Client: What surface of the target, bacterial Immunity protein 70, does this nanobody cover?

The target sequence is: MAVGITVGPITAEIGTGSFVHAFFSTVSVHCEPNGWGTRYPRLMNHLYQGYLSHSQAAEALEELQDAHAVLDKVSPSKVVWDVEDLSAQPPWGTNISSDITSLGNYFVSSTGRDLFALLKEILQLSIDRQKDATLG

The starting nanobody is: QVQLVEYGGGSVQAGGYLRLSCVASGSISRIFIMGWYRQAPGKERELVASIWFGGRTNYADSVKGRFTISRDNAKNTVYLQMNSLKPEDTAVYYCAADTSNYPDGAYWGQGTQVTVSS

Folding the sequences together gives this model.
């Protein structure tokens, strides 16, 4: 099953539900030492839950940029597939492209897009068009 | 392993209604998305509706306004309320779930027949 993010008429496909969960798990573990949503409530408690008001999109974009900067300094080997089960591994194990050099470029959508870049574009579209973002 | 079982299929007249349910059981960690697909004879399987664990829904254009998907996370169950049924809705309806147990794909039910006669 495919999960996407939608703003107005635009939908961008991301991947499976577990892949989407892995992205947010990785962000939370490496960027949120006090727990899920404590540093990035717009990403973790709104967008991850499936809905982000366009009025919150600028704050979500700032959170995303901060998370990207943190993860870009972290080895791909530190990916957290499931924050609720730290023993969980990605389906491909450690078999990743040599082009992946950090957690900042680890996540690639099912359509071949860098996930951080895709999310930044969609959140900017939400701001510009004043349309809410949905994920699901 | 996760098993999906569909209930509620059957035959109705055009304009009628049916309510499908799908129960997930087995070794379930977390279910991210649940949904309904359908396949008519000679056609490809198509998405009917899906629902994210947080409640956001997606619908095929052909069913929007007539079908409603919902889920009960505590019971690992998804529902499809099908109103204003048309002969074109005739198909085998499959439940699908995207779970933490199966990161590369989805679990599928065996399907339930829905037949809408004129």
């Amino acid at each position: 099953m495919a999960v996407g993010i939608t703003v107005g008429p635009i939908t961008a496909e991301i991947g499976t539900g577990s892949f989407v969960h892995a992205f947010f798990s990785t962000v939370s573990v490496h960027c949120e030492p006090n727990g899920w949503g404590t540093r990035y409530p717009r990403l973790m408690n709104h967008l991850y839950q499936g809905y982000l008001s366009h009025s919150q999109a600028a704050e979500a974009l700032e959170e995303l940029q901060d998370a990207h900067a943190v993860l870009d300094k972290v080895s791909p080997s530190k990916v957290v597939w499931d924050v609720e089960d730290l023993s969980a591994q990605p389906p491909w194990g450690t078999n990743i492209s040599s082009d992946i050099t950090s957690l900042g470029n680890y996540f690639v959508s099912s359509t071949g897009r860098d996930l951080f870049a895709l999310l930044k574009e969609i959140l900017q579209l939400s701001i510009d068009r004043q349309k809410d973002a949905t994920l699901g | 392993q996760v098993q999906l079982v569909e209930y509620g299929g059957g035959s109705v007249q055009a304009g009628g209604y049916l309510r499908l349910s799908c129960v997930a059981s087995g070794s379930i960690s977390r279910i991210f998305i649940m949904g309904w697909y359908r396949q008519a004879p000679g056609k490809e399987r198509e998405l009917v509706a899906s629902i994210w664990f947080g409640g956001r829904t997606n619908y095929a254009d052909s069913v929007k306004g007539r079908f409603t998907i919902s889920r009960d996370n505590a019971k690992n169950t998804v529902y499809l309320q099908m109103n204003s049924l048309k002969p074109e809705d005739t198909a085998v309806y499959y439940c699908a779930a995207d779970t933490s147990n199966y990161p590369d794909g989805a679990y599928w039910g065996q399907g339930t027949q829905v037949t809408v006669s004129s």

Consultant: It covers a patch where both ends of the target chain meet helices and loops. Binder I33, Y37 and D98 surround target M1, while binder W52 lies against target V3, G17, V20, L135 and G136. Binder F32 rests on the helix bearing target S18 and H21, and binder R30 and P103 reach the target loop running from W81 to P91.

All structures and binding outcomes here are computed predictions, not laboratory measurements. Numbering is sequential along each chain, with no antibody scheme, and each variant is compared with its parent, the best design so far.

Client: What does F to W at position 53, in CDR2, do?

Consultant: Predicted binding is weaker. Binder F53 lies against target Y48 and Q49, and with tryptophan the nanobody cannot be placed reliably. The larger ring may not fit there, so F53 stays.

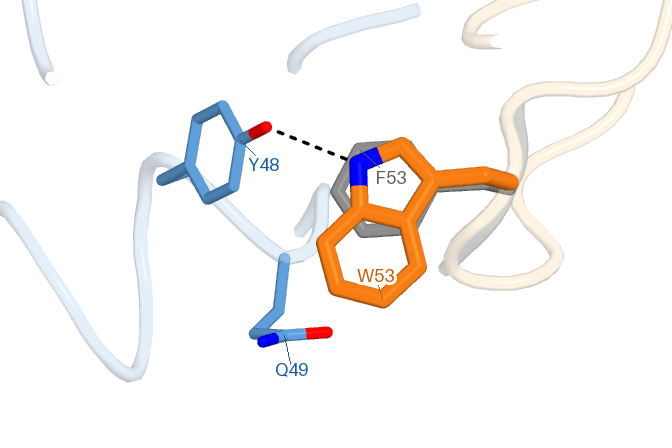
F to W at position 53 is shown near target Y48 and Q49, with the old side chain gray, the new one orange and target residues blue. Throughout, dashed lines are the polar contacts of just the one model drawn; the text counts only contacts that most of the models share.

Client: How about G to H at position 35, in CDR1, with D to E at position 104, in CDR3?

Consultant: The pair is predicted to impair binding severely and is dropped. In the parent, G35 grazes target M1 and D104 leans on target P91. The variant has no dependable placement. Both changes add bulk, so crowding is plausible, but neither can be singled out.

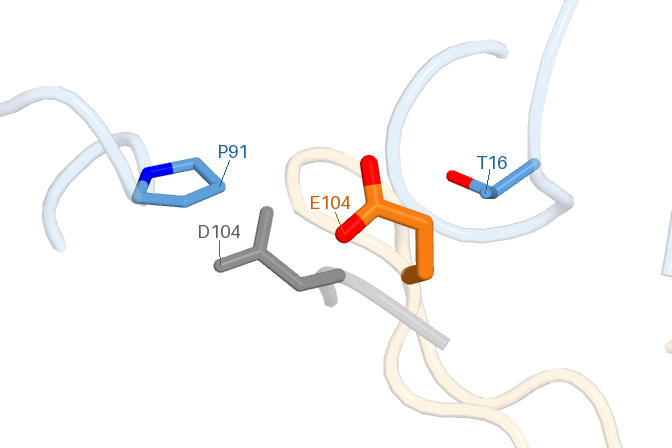
D to E at position 104 is overlaid on the parent's pose, near target T16 and P91.

Client: And R to Q at position 30, in CDR1, with G to N at position 54, in CDR2?

Consultant: That variant is far inferior by the score, and the parent stands. Binder R30 forms a salt bridge with target E84, and binder G54 just brushes target Q49. Neutral glutamine cannot keep that charge pairing, and asparagine may strain a turn suited to glycine, though the new complex is too uncertain to tell.

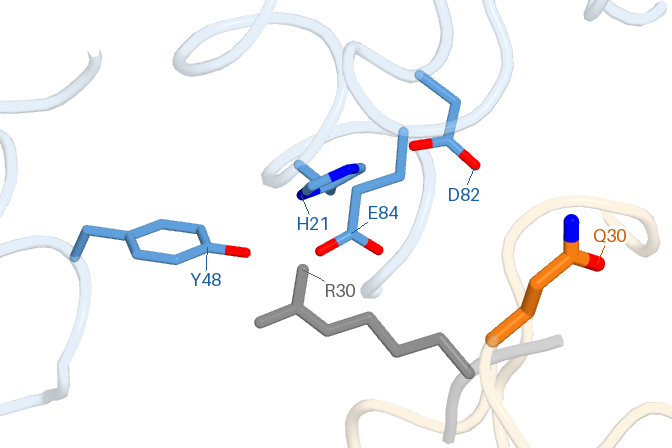
R to Q at position 30 is overlaid on the parent's pose, near target H21, Y48, D82 and E84.

Client: What about R to Q at position 30 alone?

Consultant: It is predicted to be harmful, though less so than the pair. The salt bridge to target E84 disappears, and the glutamine only skims target H21 and Y48. This suggests that the charge matters and that the change at binder position 54 does additional damage. R30 is kept.

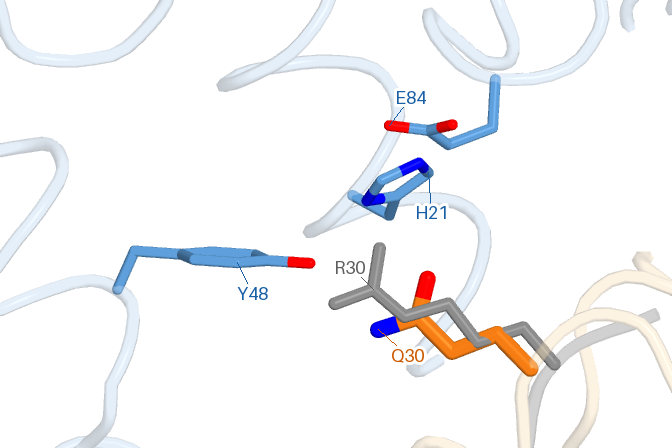
R to Q at position 30 is shown with target H21, Y48 and E84.

Client: What happens with F to S at position 32, in CDR1, and A to L at position 97, in CDR3?

Consultant: Predicted binding is much weaker, so neither is kept. Binder F32 covers target G17, S18 and H21, while binder A97 has only a glancing contact with target M1. No reliable arrangement emerges for the variant. Small, polar serine may leave the helix uncovered, or leucine may crowd the methionine.

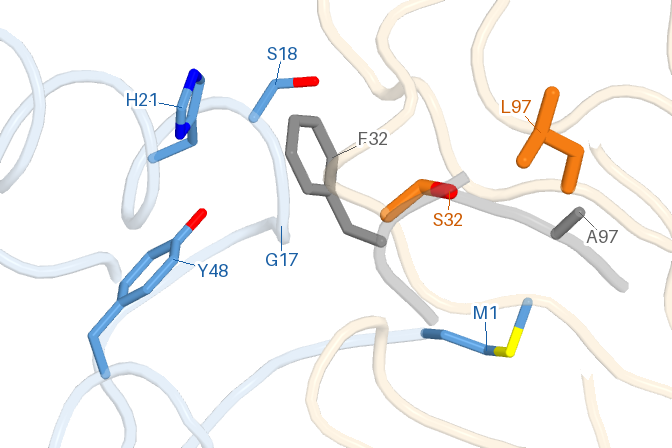
F to S at position 32 and A to L at position 97 are shown with target M1, G17, S18 and H21.

Client: And F to L at position 32?

Consultant: This is predicted to improve binding, and the variant becomes the parent. Leucine still covers target G17 and H21, though it gives up S18. Elsewhere, binder D98 gains a hydrogen bond to the backbone of target M1, and binder S100 settles against target H21 and hydrogen bonds to target D82. Binder P103 loses its backbone hydrogen bond to target S18, and binder D104 eases off target P91. A smaller, still hydrophobic side chain may let CDR3 seat more favorably.

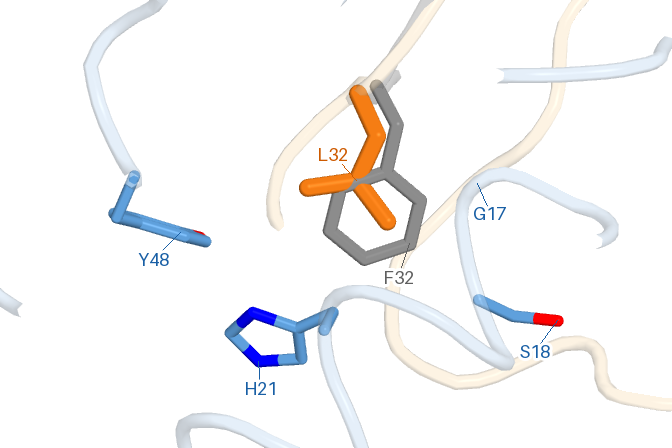
F to L at position 32 is shown with target G17, S18, H21 and Y48.

Client: What comes of I to V at position 33, in CDR1, with R to V at position 56, in CDR2?

Consultant: Predicted binding is much stronger, and both changes carry forward. Binder V33 contacts target M1 as isoleucine does. Binder V56 keeps arginine's contacts with target T134 and L135 and adds G50 and G136, while binder W52 shifts its packing from target G17 to Y48. Compact valine probably suits the target's terminal strand better than a long, charged chain, but the credit belongs to the pair.

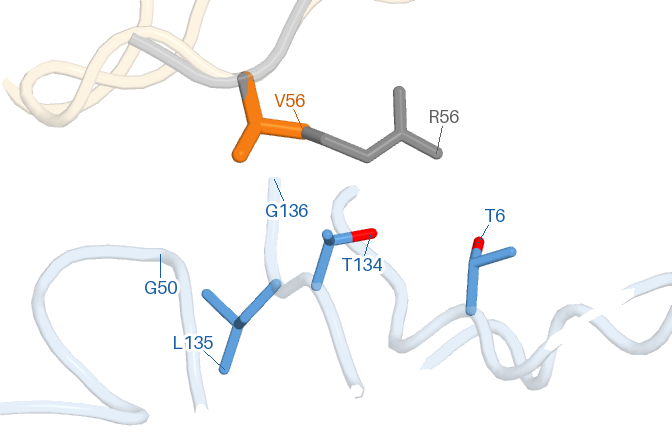
R to V at position 56 is shown with target G50, T134, L135 and G136.

Client: Within CDR2, what about V to S at position 56, T to A at position 57 and N to K at position 58?

Consultant: Together they are predicted to be harmless but bring no gain, so the parent remains. Serine keeps only valine's packing on target G50, yet hydrogen bonds to the backbone of target L135. Lysine trades asparagine's hydrogen bond to the backbone of target G136 for one to that of A2, while resting on G136. Position 57 has no lasting contact either way. The new polar contacts may offset the lost packing.

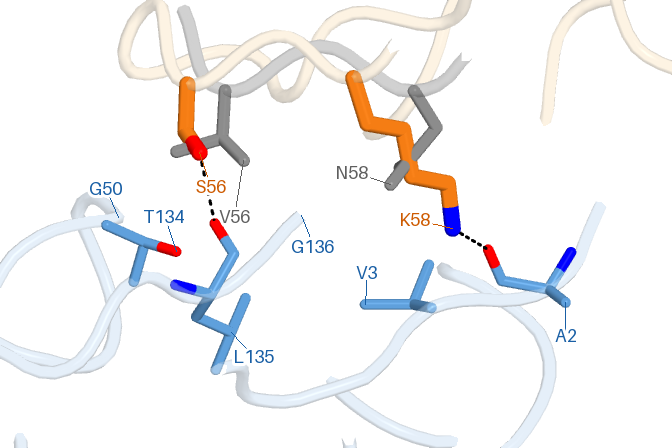
V to S at position 56 and N to K at position 58 are shown with target A2, G50, L135 and G136.

Client: How does N to H at position 58 fare with two CDR3 changes, D to V at position 98 and S to L at position 100?

Consultant: The set is predicted to be very harmful and is discarded. The parent's N58 and D98 hydrogen bond to the target backbone at G136 and M1 respectively, and its S100 to target D82. Valine and leucine side chains cannot make such bonds, a possible cause, although the variant's placement is unresolved.

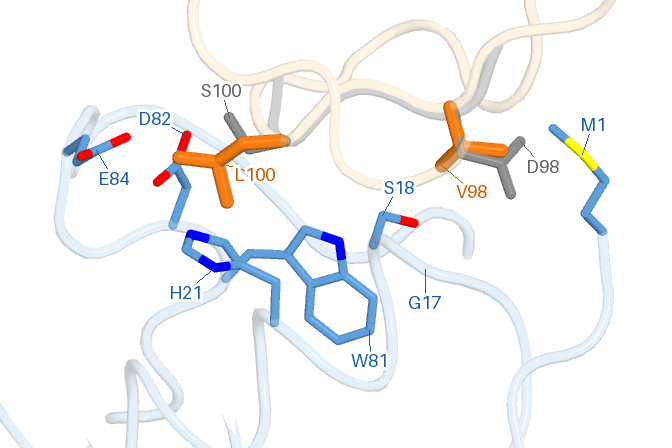
S to L at position 100 and D to V at position 98 are overlaid on the parent's pose, near target M1, H21 and D82.

Client: In CDR3, what of A to M at position 96, S to R at position 100 and P to E at position 103?

Consultant: By the score, this variant is far inferior, and the parent holds. Position 96 grazes target M1 before and after. Arginine stays against target H21 and replaces serine's hydrogen bond with salt bridges to target D82 and E84. However, glutamate loses proline's contact with target P91, and binder D98 loses its hydrogen bond to target M1. Losing proline's packing and rigidity may outweigh the attractive new charge pairs.

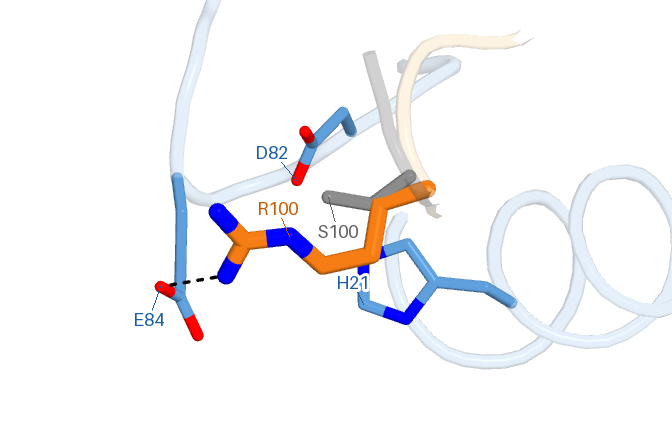
S to R at position 100 is shown with target H21, D82 and E84.

Client: What does R to F at position 30 give?

Consultant: It is predicted to impair binding, so arginine stays. The salt bridge to target E84 gives way to a faint contact with target Y48. As with glutamine, the missing positive charge is the likely cost.

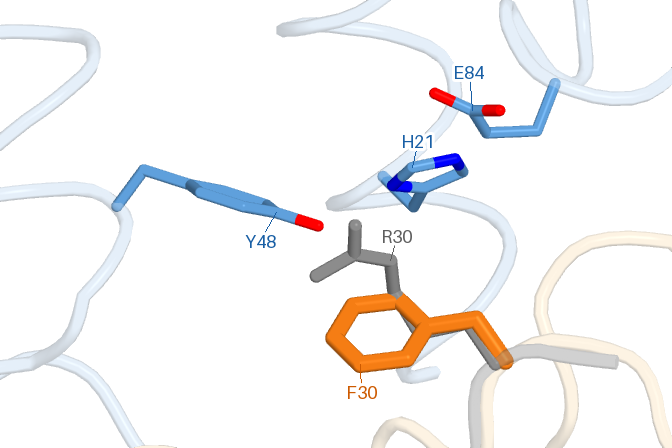
R to F at position 30 is shown with target H21, Y48 and E84.

Client: And F to I at position 53 with P to I at position 103?

Consultant: Predicted binding is weaker, and neither carries forward. Binder I103 still meets target P91, as proline does, but binder I53 loses the ring's hold on target Y48 and Q49. That points toward position 53, without ruling out a cost from replacing proline.

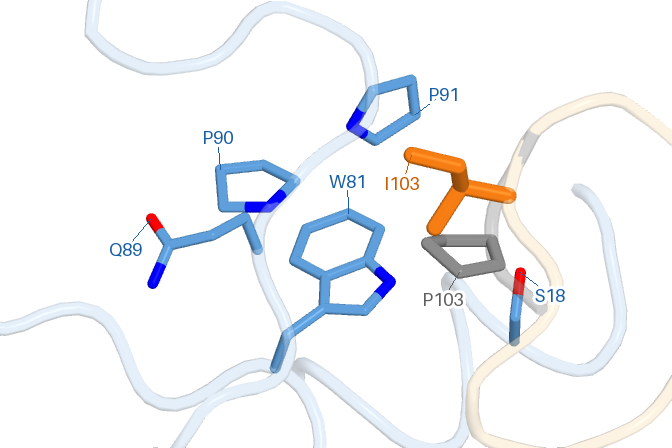
P to I at position 103 is shown with target W81, P90 and P91.

Client: How about W to F at position 52, in CDR2?

Consultant: This change is predicted to be very harmful, so W52 stays. Phenylalanine keeps target V3, L135 and G136 and picks up G50, but loses V20 and Y48. Lacking tryptophan's ring NH, it cannot hydrogen bond to the backbone of target Y48. The bond from binder D98 to target M1 also goes. The site appears to need both tryptophan's reach and its hydrogen bond donor.

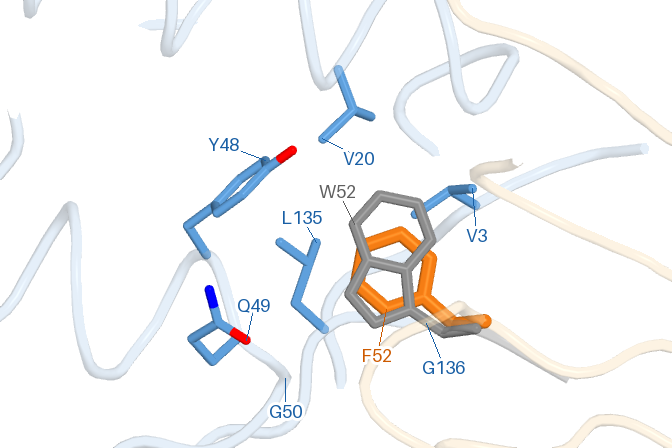
W to F at position 52 is shown with target V3, V20, Y48, G50, L135 and G136.

Client: What about L to S at position 32, M to I at position 34 and D to E at position 104?

Consultant: Predicted binding is far weaker, leaving the parent in place. Binder L32 covers target G17 and H21, whereas binder M34 and D104 scarcely reach target M1 and P91, respectively. The variant yields no trustworthy structure. Serine at 32 and glutamate at 104 each appear in another poor variant, but neither is seen alone.

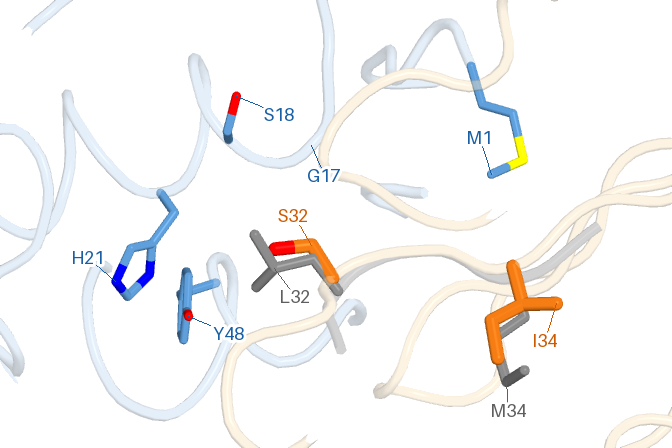
L to S at position 32 and M to I at position 34 are overlaid on the parent's pose, near target M1, G17 and H21.

Client: In CDR3, how do T to V at position 99, Y to R at position 102 and A to L at position 106 fare?

Consultant: They are predicted to be helpful, and all three are kept. Binder L106 reaches target M1, which alanine does not. Binder V99 skims target S18 as threonine does, and binder R102 brushes it where tyrosine has no stable contact. Binder S50 now also meets target M1, whose backbone hydrogen bonds to binder Y37 in place of D98, and binder L32 gains target S18. Fuller enclosure of the hydrophobic methionine may explain the gain, though no change is isolated.

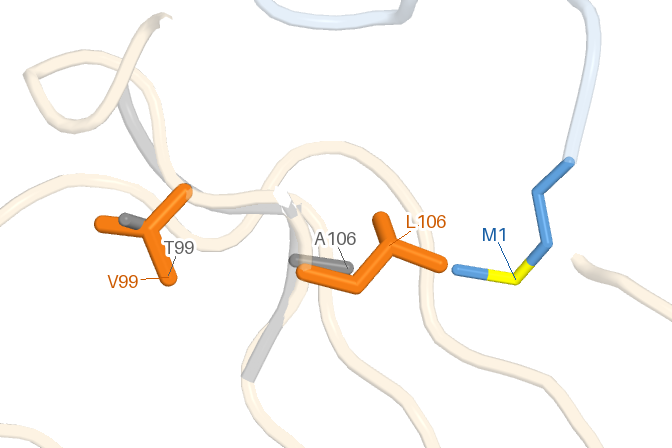
T to V at position 99 and A to L at position 106 are shown with target M1.

Client: Which design is best overall?

Consultant: That last variant, whose interface is confidently modelled and whose predicted binding is much stronger than the starting nanobody's. It differs by carrying L32, V33, V56, V99, R102 and L106.

Its sequence is: QVQLVEYGGGSVQAGGYLRLSCVASGSISRILVMGWYRQAPGKERELVASIWFGGVTNYADSVKGRFTISRDNAKNTVYLQMNSLKPEDTAVYYCAADVSNRPDGLYWGQGTQVTVSS

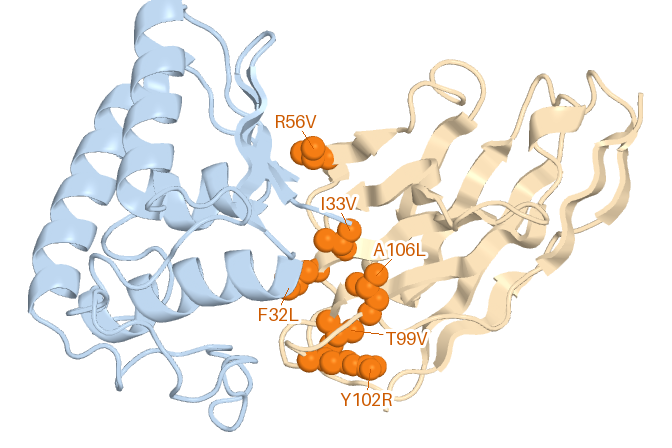
The final complex shows the target in pale blue, the binder in pale orange and side chains differing from the start as orange spheres.

Client: So what does this target want from a binder?

Consultant: The predictions favor fitted hydrophobic contacts supported by polar ones. Tryptophan at binder position 52 spans target V3, V20, Y48 and the terminal strand, flanked by phenylalanine at 53 and a compact residue such as valine at 56. Leucine at 32 suits the helix around target H21, and binder V33, Y37, S50 and L106 enclose target M1.

Along the target's acidic loop, they favor arginine at 30 for target E84, with binder S100 and N101 hydrogen bonding around target D82 and D85, and proline at 103 against target W81, P90 and P91. Binder N58 and D98 supply hydrogen bonds to the target backbone.

They disfavor removing the charge at 30, shrinking the ring at 52 or enlarging it at 53. Less certainly, since these changes come in groups, they also disfavor serine at 32, replacing the glycines at 35 and 54, hydrophobic residues at 98 and 100, and losing proline at 103.